# Fitting a minibinder to an RNA-binding S4 domain protein

A surface that mixes nonpolar patches with acidic side chains poses a double problem. A binder must fit the nonpolar groups closely enough to displace water, while leaving each carboxylate either solvated or paired with a polar partner. The site considered here, on an RNA-binding S4 domain-containing protein from Arcanobacterium, is such a surface.

Target sequence: MEECALRLPVKLGQFLKIVNWAESGGEARALIQSGAVEVNGAPEIRHSHQLQEGDVVALKAENGMPAAAIDTYRLVAQ

Starting minibinder, 69 residues: MTVREMLALMRKYKEIMERLAARGPEGTSTIEYIRAAILFRVLAKKVAEALAEGRATEEERRIFERLTQ

In silico complex, binder last:
């Protein structure tokens, strides 16, 4: 599992831009709202959800598919 | 995830986008369309990286070129 070192806490929407899953706030909101983003194994639909050290964030290829992650990061504090 | 698996997902997302685009603006404004477009782009970047690093076959490169033209 790849680690992402960054200053924490960070909002989920900002994280998506930091890791280049989204190119704008609007894209980040849409992607989160679609259910494609999981935090610690559960879909998170709130773009303002605060991420903490040790959180696992995954971009899913298909909602509800346990094996179909495109990318996964574990967050570590800088 | 293998290059072949990423290409298969890109094809799937392209088909979703084409189906929804056929409805006009009503289709392309949906969360389903926007999700597919974003995921297609993310996968395209990853496949392009694999191609640049020599981690894909000639057949996979041709498939990628067809999907992204």
């Amino acid at each position: 599992m790849e680690e992402c070192a960054l200053r924490l806490p960070v909002k989920l929407g900002q994280f998506l831009k930091i890791v280049n899953w989204a190119e704008s706030g609007g894209e980040a909101r849409a992607l989160i709202q679609s259910g494609a983003v999981e935090v610690n194994g559960a879909p998170e639909i709130r773009h303002s959800h605060q991420l903490q050290e040790g959180d696992v964030v995954a971009l899913k290829a298909e909602n509800g598919m346990p094996a179909a992650a495109i990318d996964t990061y574990r967050l570590v504090a800088q | 995830m293998t290059v072949r698996e990423m290409l298969a997902l890109m094809r799937k997302y392209k088909e979703i986008m084409e189906r929804l685009a056929a409805r006009g603006p009503e289709g392309t404004s949906t969360i389903e369309y926007i999700r597919a477009a974003i995921l297609f782009r993310v996968l395209a970047k990853k496949v392009a990286e694999a191609l640049a690093e020599g981690r894909a076959t000639e057949e996979e490169r041709r498939i990628f070129e067809r999907l992204t033209q």

All structures are computed, and every statement about binding is a prediction drawn from a modeled interface, not a measurement.

At the start, the binder's helix 3 lies against target W21, A30, L31, L59 and I70 and forms salt bridges with target E23, E27 and D71. Its helix 1 meets the target loop containing A61 and E62. Each mutant is made from, and compared with, the baseline, meaning the best design so far. Mutations are always in the binder.

## 1. I31E, R41E and K45E

Combining I31E, R41E and K45E gives a large predicted loss. In the baseline, binder I31 rests against target A30 and S34, R41 pairs with target E23 and E27, and K45 also pairs with that E23.

The mutant cannot be placed reliably on the target. Its glutamates probably turn attraction into repulsion, though the cost of each mutation is unknown. The starting design remains the baseline.

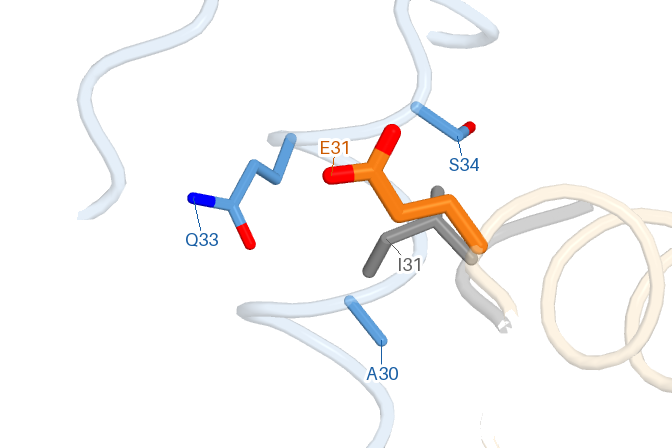
I31E is shown near target A30, Q33 and S34, with the mutant overlaid on the baseline pose, the old side chain gray, the new one orange and target residues blue. Each close-up shows one of several predicted models, with close polar atoms joined by dashes; the text goes by what most predictions agree on, which may be fewer bonds.

## 2. L9Y, R35D and L43D

The L9Y, R35D and L43D mutant is expected to be a much weaker binder. Originally, binder L9 touches target A61, L43 touches target I70, and R35 lies along target S34 while hydrogen bonding to the A61 backbone.

No dependable binding arrangement emerges. Burying aspartate against isoleucine would be costly, but the lost hydrogen bond or the bulky tyrosine could also contribute. All three mutations are dropped.

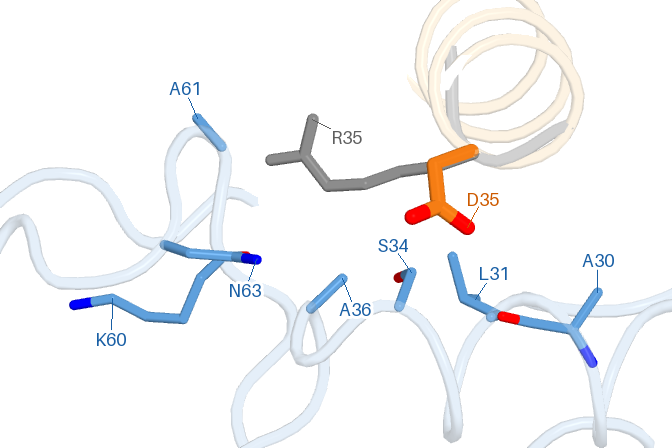
R35D is overlaid on the baseline pose near target L31, S34 and A61.

## 3. L43I

With L43I, computed binding is essentially unchanged. Isoleucine keeps leucine's contact with target I70, and binder R35 picks up a hydrogen bond to target N63 with no evident benefit. The position seems to accept either branching pattern in a nonpolar side chain of this size. The baseline keeps leucine.

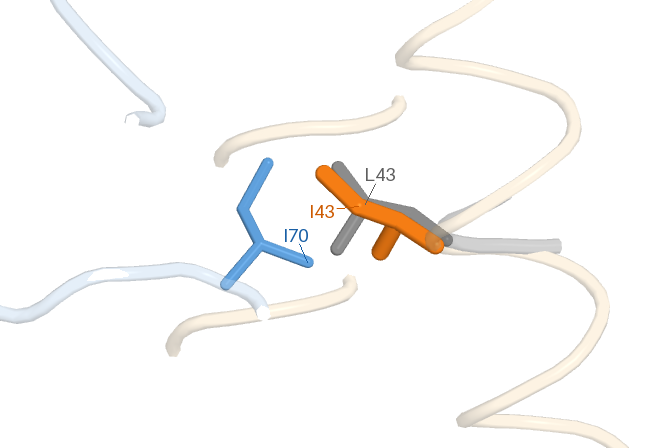
L43I is shown beside target I70.

## 4. R41H and K46E

Together, R41H and K46E are predicted to weaken binding greatly. Baseline K46 lies against target I70 and forms a salt bridge with target D71, while R41 engages target E23 and E27.

The mutant's placement is uncertain, so the explanation rests on chemistry. Histidine is shorter than arginine and mostly uncharged at neutral pH, and glutamate at position 46 would likely repel target D71. Neither is kept.

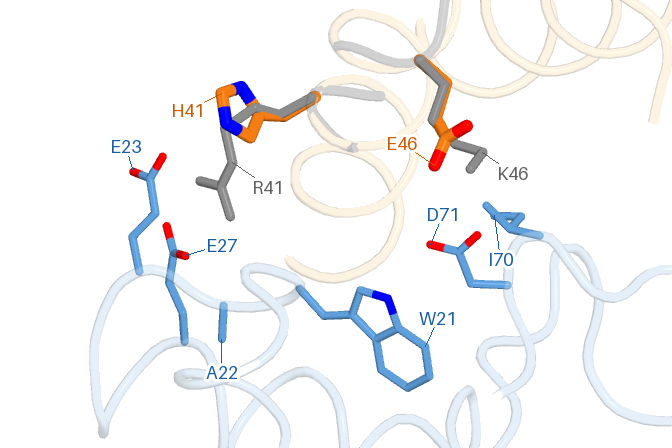
R41H and K46E are overlaid on the baseline pose near target E23, E27, I70 and D71.

## 5. R41Y

R41Y alone sends computed binding sharply down, and the baseline stands. Tyrosine can offer a ring and a hydroxyl, but it has no positive charge for target E23 and E27, and the model finds no convincing pose. This mutation isolates position 41, suggesting that arginine's salt bridges help anchor the starting design.

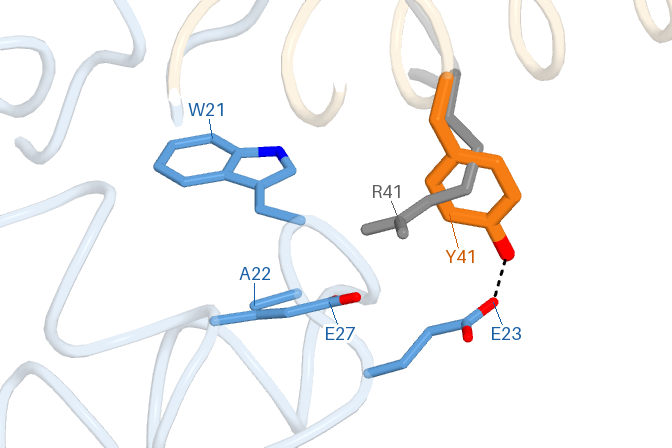
R41Y is shown with target W21, A22, E23 and E27.

## 6. I34F and K46V

A large predicted loss follows from I34F with K46V. The binder adopts a different pose: position 34 leaves target A30 and meets target I70. Valine at 46 keeps no consistent contact, giving up lysine's hold on target I70 and D71.

The larger ring may fit the original seat poorly, or the missing salt bridge may let the binder shift. Both mutations are discarded.

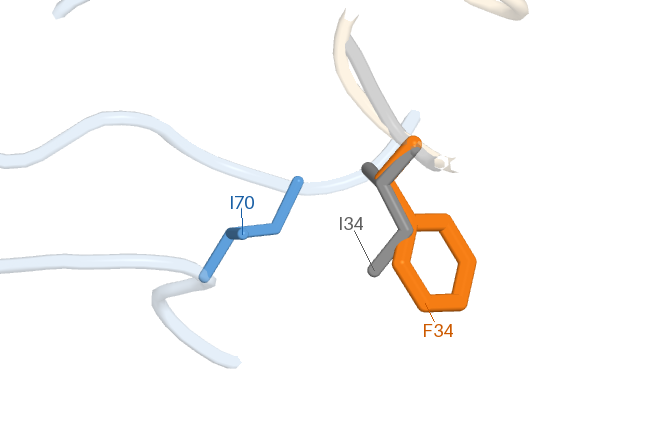
I34F is shown near target I70, with the old binder overlaid on the new pose.

## 7. I38Y and R41N

Pairing I38Y with R41N is predicted to weaken binding severely. Baseline I38 sits against target E27 and L31, one helical turn from binder R41, but the mutant has no trustworthy placement.

Losing arginine's charge could be enough to explain this, so the result says little about tyrosine at 38. The baseline is unchanged.

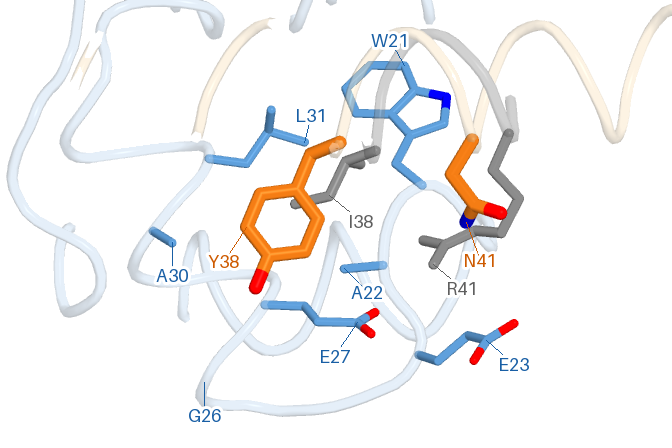
I38Y and R41N are shown with target residues including E23, E27 and L31.

## 8. I38R

I38R is expected to make a far weaker binder and is not kept. Yet the new arginine forms salt bridges with target E23 and E27, hydrogen bonds to the target W21 backbone, and touches target A22 and L31.

Meanwhile, binder K45 loses its salt bridge to target E23, and R41 loses its close packing against that residue. The newcomer may compete for acids that already have partners, while paying to bury its charge. Added contacts do not guarantee a predicted gain.

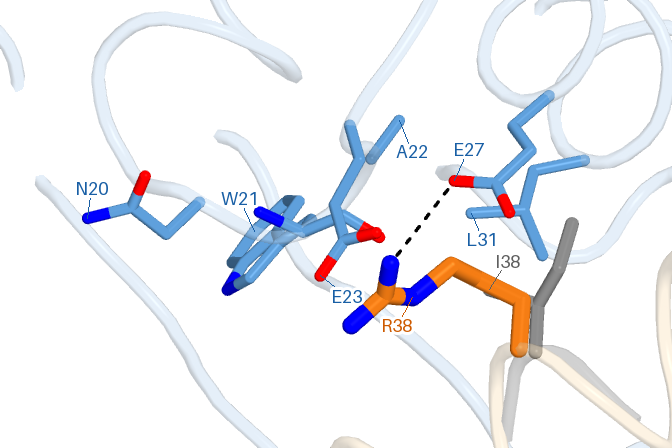
I38R is shown among target W21, A22, E23, E27 and L31.

## 9. R35K and K45L

Computed binding goes down steeply with R35K and K45L. Lysine at 35 still touches target S34 but lacks arginine's hydrogen bond to the target A61 backbone. Leucine at 45 cannot pair with target E23, and binder I31 loses contact with target A30.

The missing salt bridge is a plausible cause, although the mutations cannot be separated here. Neither carries forward.

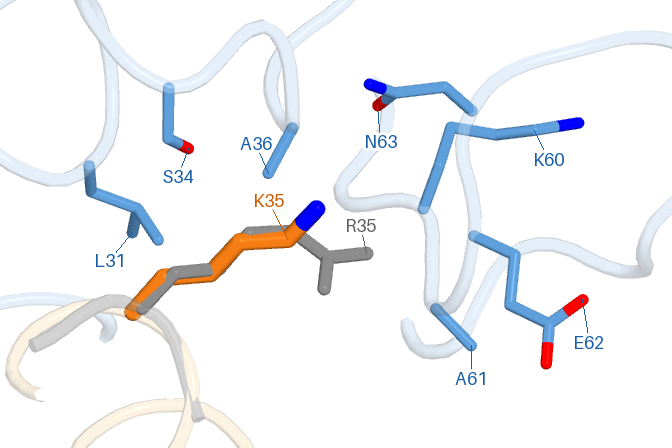
R35K is shown near target L31, S34 and A61.

## 10. Y13S, R35A and I38V

Combining Y13S, R35A and I38V gives a predicted gain. Binder positions 13 and 35 both give up hydrogen bonds to the target A61 backbone, and S13 has no lasting target contact. However, A35 now touches target L31, and V38 retains the contacts with target E27 and L31. Binder I31 also reaches target Q33, and I34 reaches target E27.

Smaller side chains may let helix 3 settle more snugly, though no single mutation can take the credit. This mutant becomes the baseline.

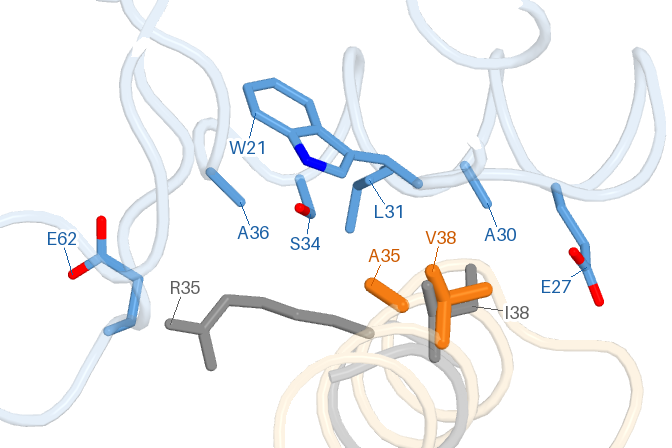
R35A and I38V are shown with target E27, A30, L31 and S34.

## 11. I16T

I16T leaves predicted binding about where it was. Neither isoleucine nor threonine at this helix 1 position makes steady contact with the target, which fits the lack of effect. The baseline retains isoleucine.

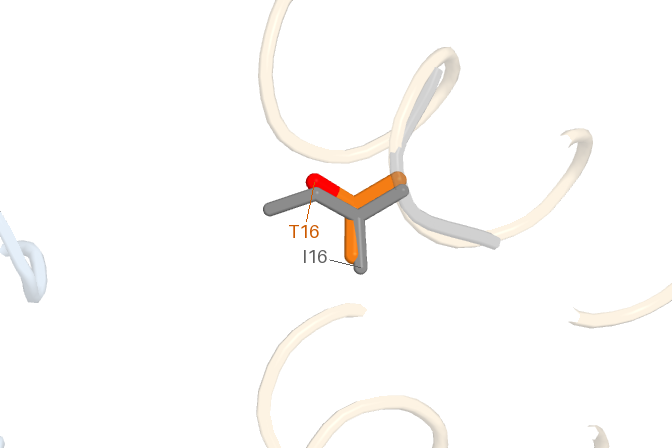
I16T is shown with no target residue close enough to be drawn.

## 12. K12A

K12A makes no appreciable difference to computed binding. In the current baseline, binder K12 hydrogen bonds to the backbone of target E62, and alanine loses that contact. The bond may be worth little because water can satisfy the same groups. Lysine stays.

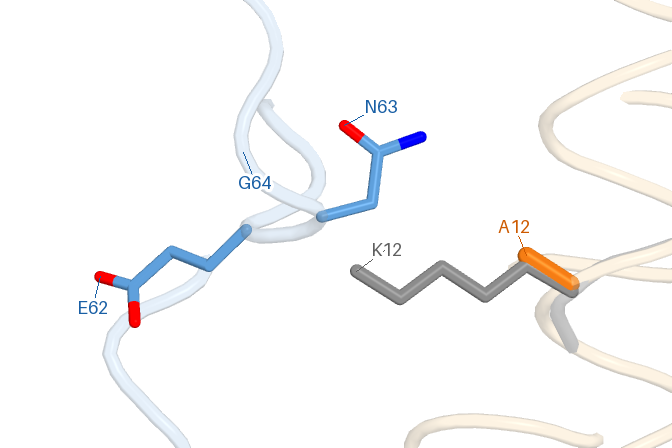
K12A is shown near target E62, N63 and G64.

## 13. M1I, I34V and R41Y

The M1I, I34V and R41Y mutant is expected to be a weaker binder and is set aside. Binder position 1 still touches target I70, and position 34 still touches target E27 and A30. Y41 leans on target E23 but loses the salt bridges to E23 and E27, while binder K45 gains a hydrogen bond to the target N20 backbone.

Given mutant 5, the lost charge is the likeliest cause, although this time the binder keeps a defined pose.

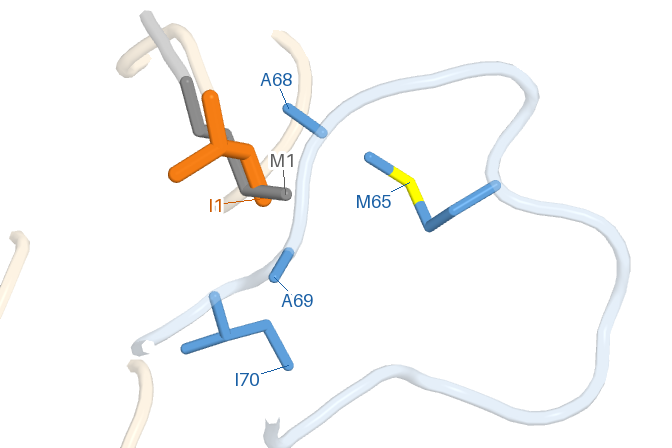
M1I is shown with target M65, A68, A69 and I70.

## 14. L9S

L9S is predicted to strengthen binding and joins the baseline. Leucine rested against target A61, whereas serine only grazes it, and binder M1 gains a contact with target A69.

The local contacts do not readily explain the result. Perhaps removing bulk from helix 1 lets the binder's N-terminal end fit the target loop better.

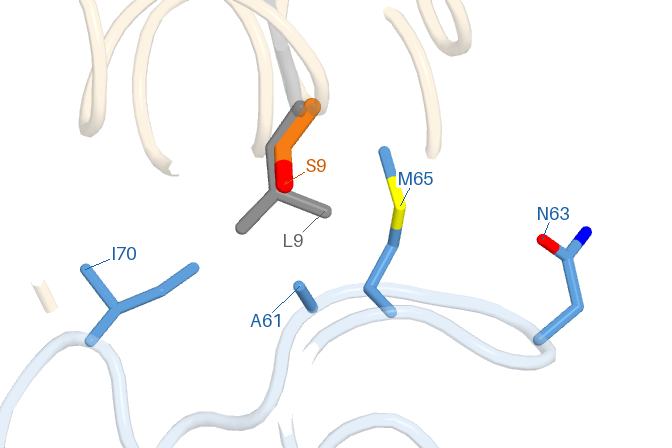
L9S is shown near target A61, N63, M65 and I70.

## 15. I16T and T30S

With I16T and T30S, computed binding goes up, and both enter the baseline. Binder I16 only brushed target E62, but threonine sits against it and forms a hydrogen bond, a natural role for a hydroxyl beside an acid. Binder M1 adds a contact with target P66, and L39 with target A61. Binder position 30, in a loop, has no steady target contact before or after.

I16T was neutral in mutant 11, so the intervening L9S may have brought its partner within reach. An indirect contribution from T30S is also possible.

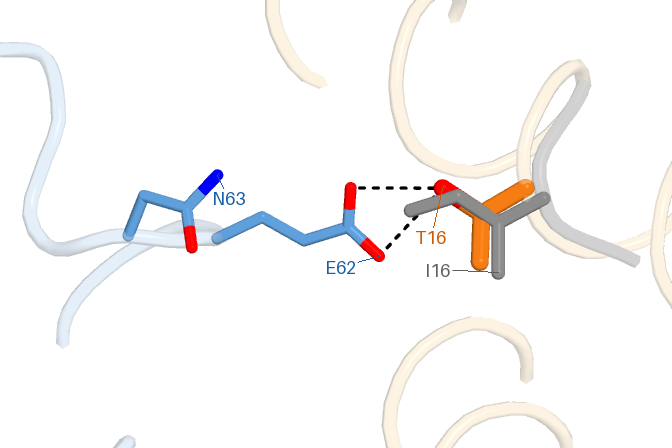
I16T is shown with target E62 and N63.

## 16. E5I and A35I

E5I with A35I brings a large predicted loss, and the baseline holds. Binder position 5 moves from target P66 to M65, and position 35 from target L31 to S34. Binder R41 gains a hydrogen bond to the target W21 backbone, but M1 loses target P66 and A69, and T16 loses its hydrogen bond to target E62.

Extra bulk at 35 may unseat the binder, though E5I could equally disturb the N-terminal contacts.

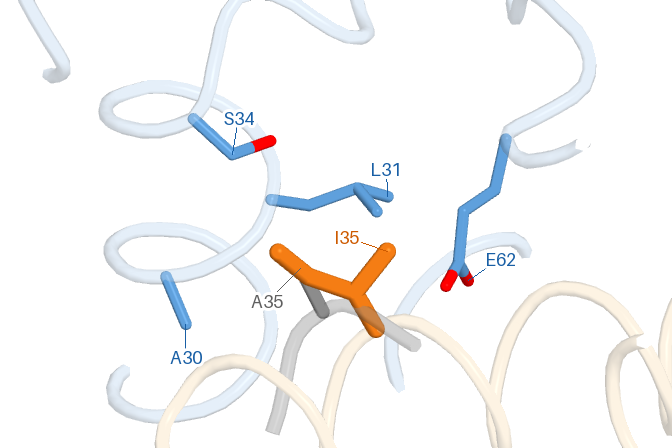
A35I is shown near target A30, L31, S34 and E62.

## What this target wants from a binder

The best design overall is mutant 15, which carries L9S, Y13S, I16T, T30S, R35A and I38V. It is expected to be a much stronger binder than the starting design, and its interface is modeled with confidence.

Final sequence: MTVREMLASMRKSKETMERLAARGPEGTSSIEYIAAAVLFRVLAKKVAEALAEGRATEEERRIFERLTQ

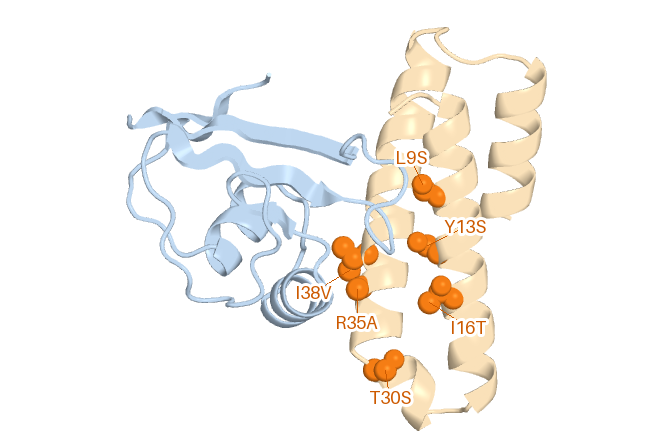
The whole final complex is shown with the target pale blue, the binder pale orange and side chains that differ from the start as orange spheres.

The predictions favor positive charges on helix 3 facing the target's acids. Binder R41, paired with target E23 and E27, has the clearest support. Binder K45 and K46, paired with target E23 and D71 respectively, also appear valuable, though each was changed only alongside other mutations.

They also favor a compact nonpolar face. Binder I31, I34, A35, V38, L39 and V42 cover the region around target W21, A30, L31 and L59, while leucine or isoleucine at 43 meets target I70. Toward the binder's N terminus, the favored combination is M1 against target P66 and A68 to I70, a small serine at 9, and threonine at 16 where it can reach target E62. The K12 side chain appears dispensable.

The predictions argue against removing or reversing the charges at binder positions 41, 45 and 46, and against arginine at 38. More tentatively, they discourage acids on the nonpolar face, an aromatic ring at 34 and a bulky replacement for A35.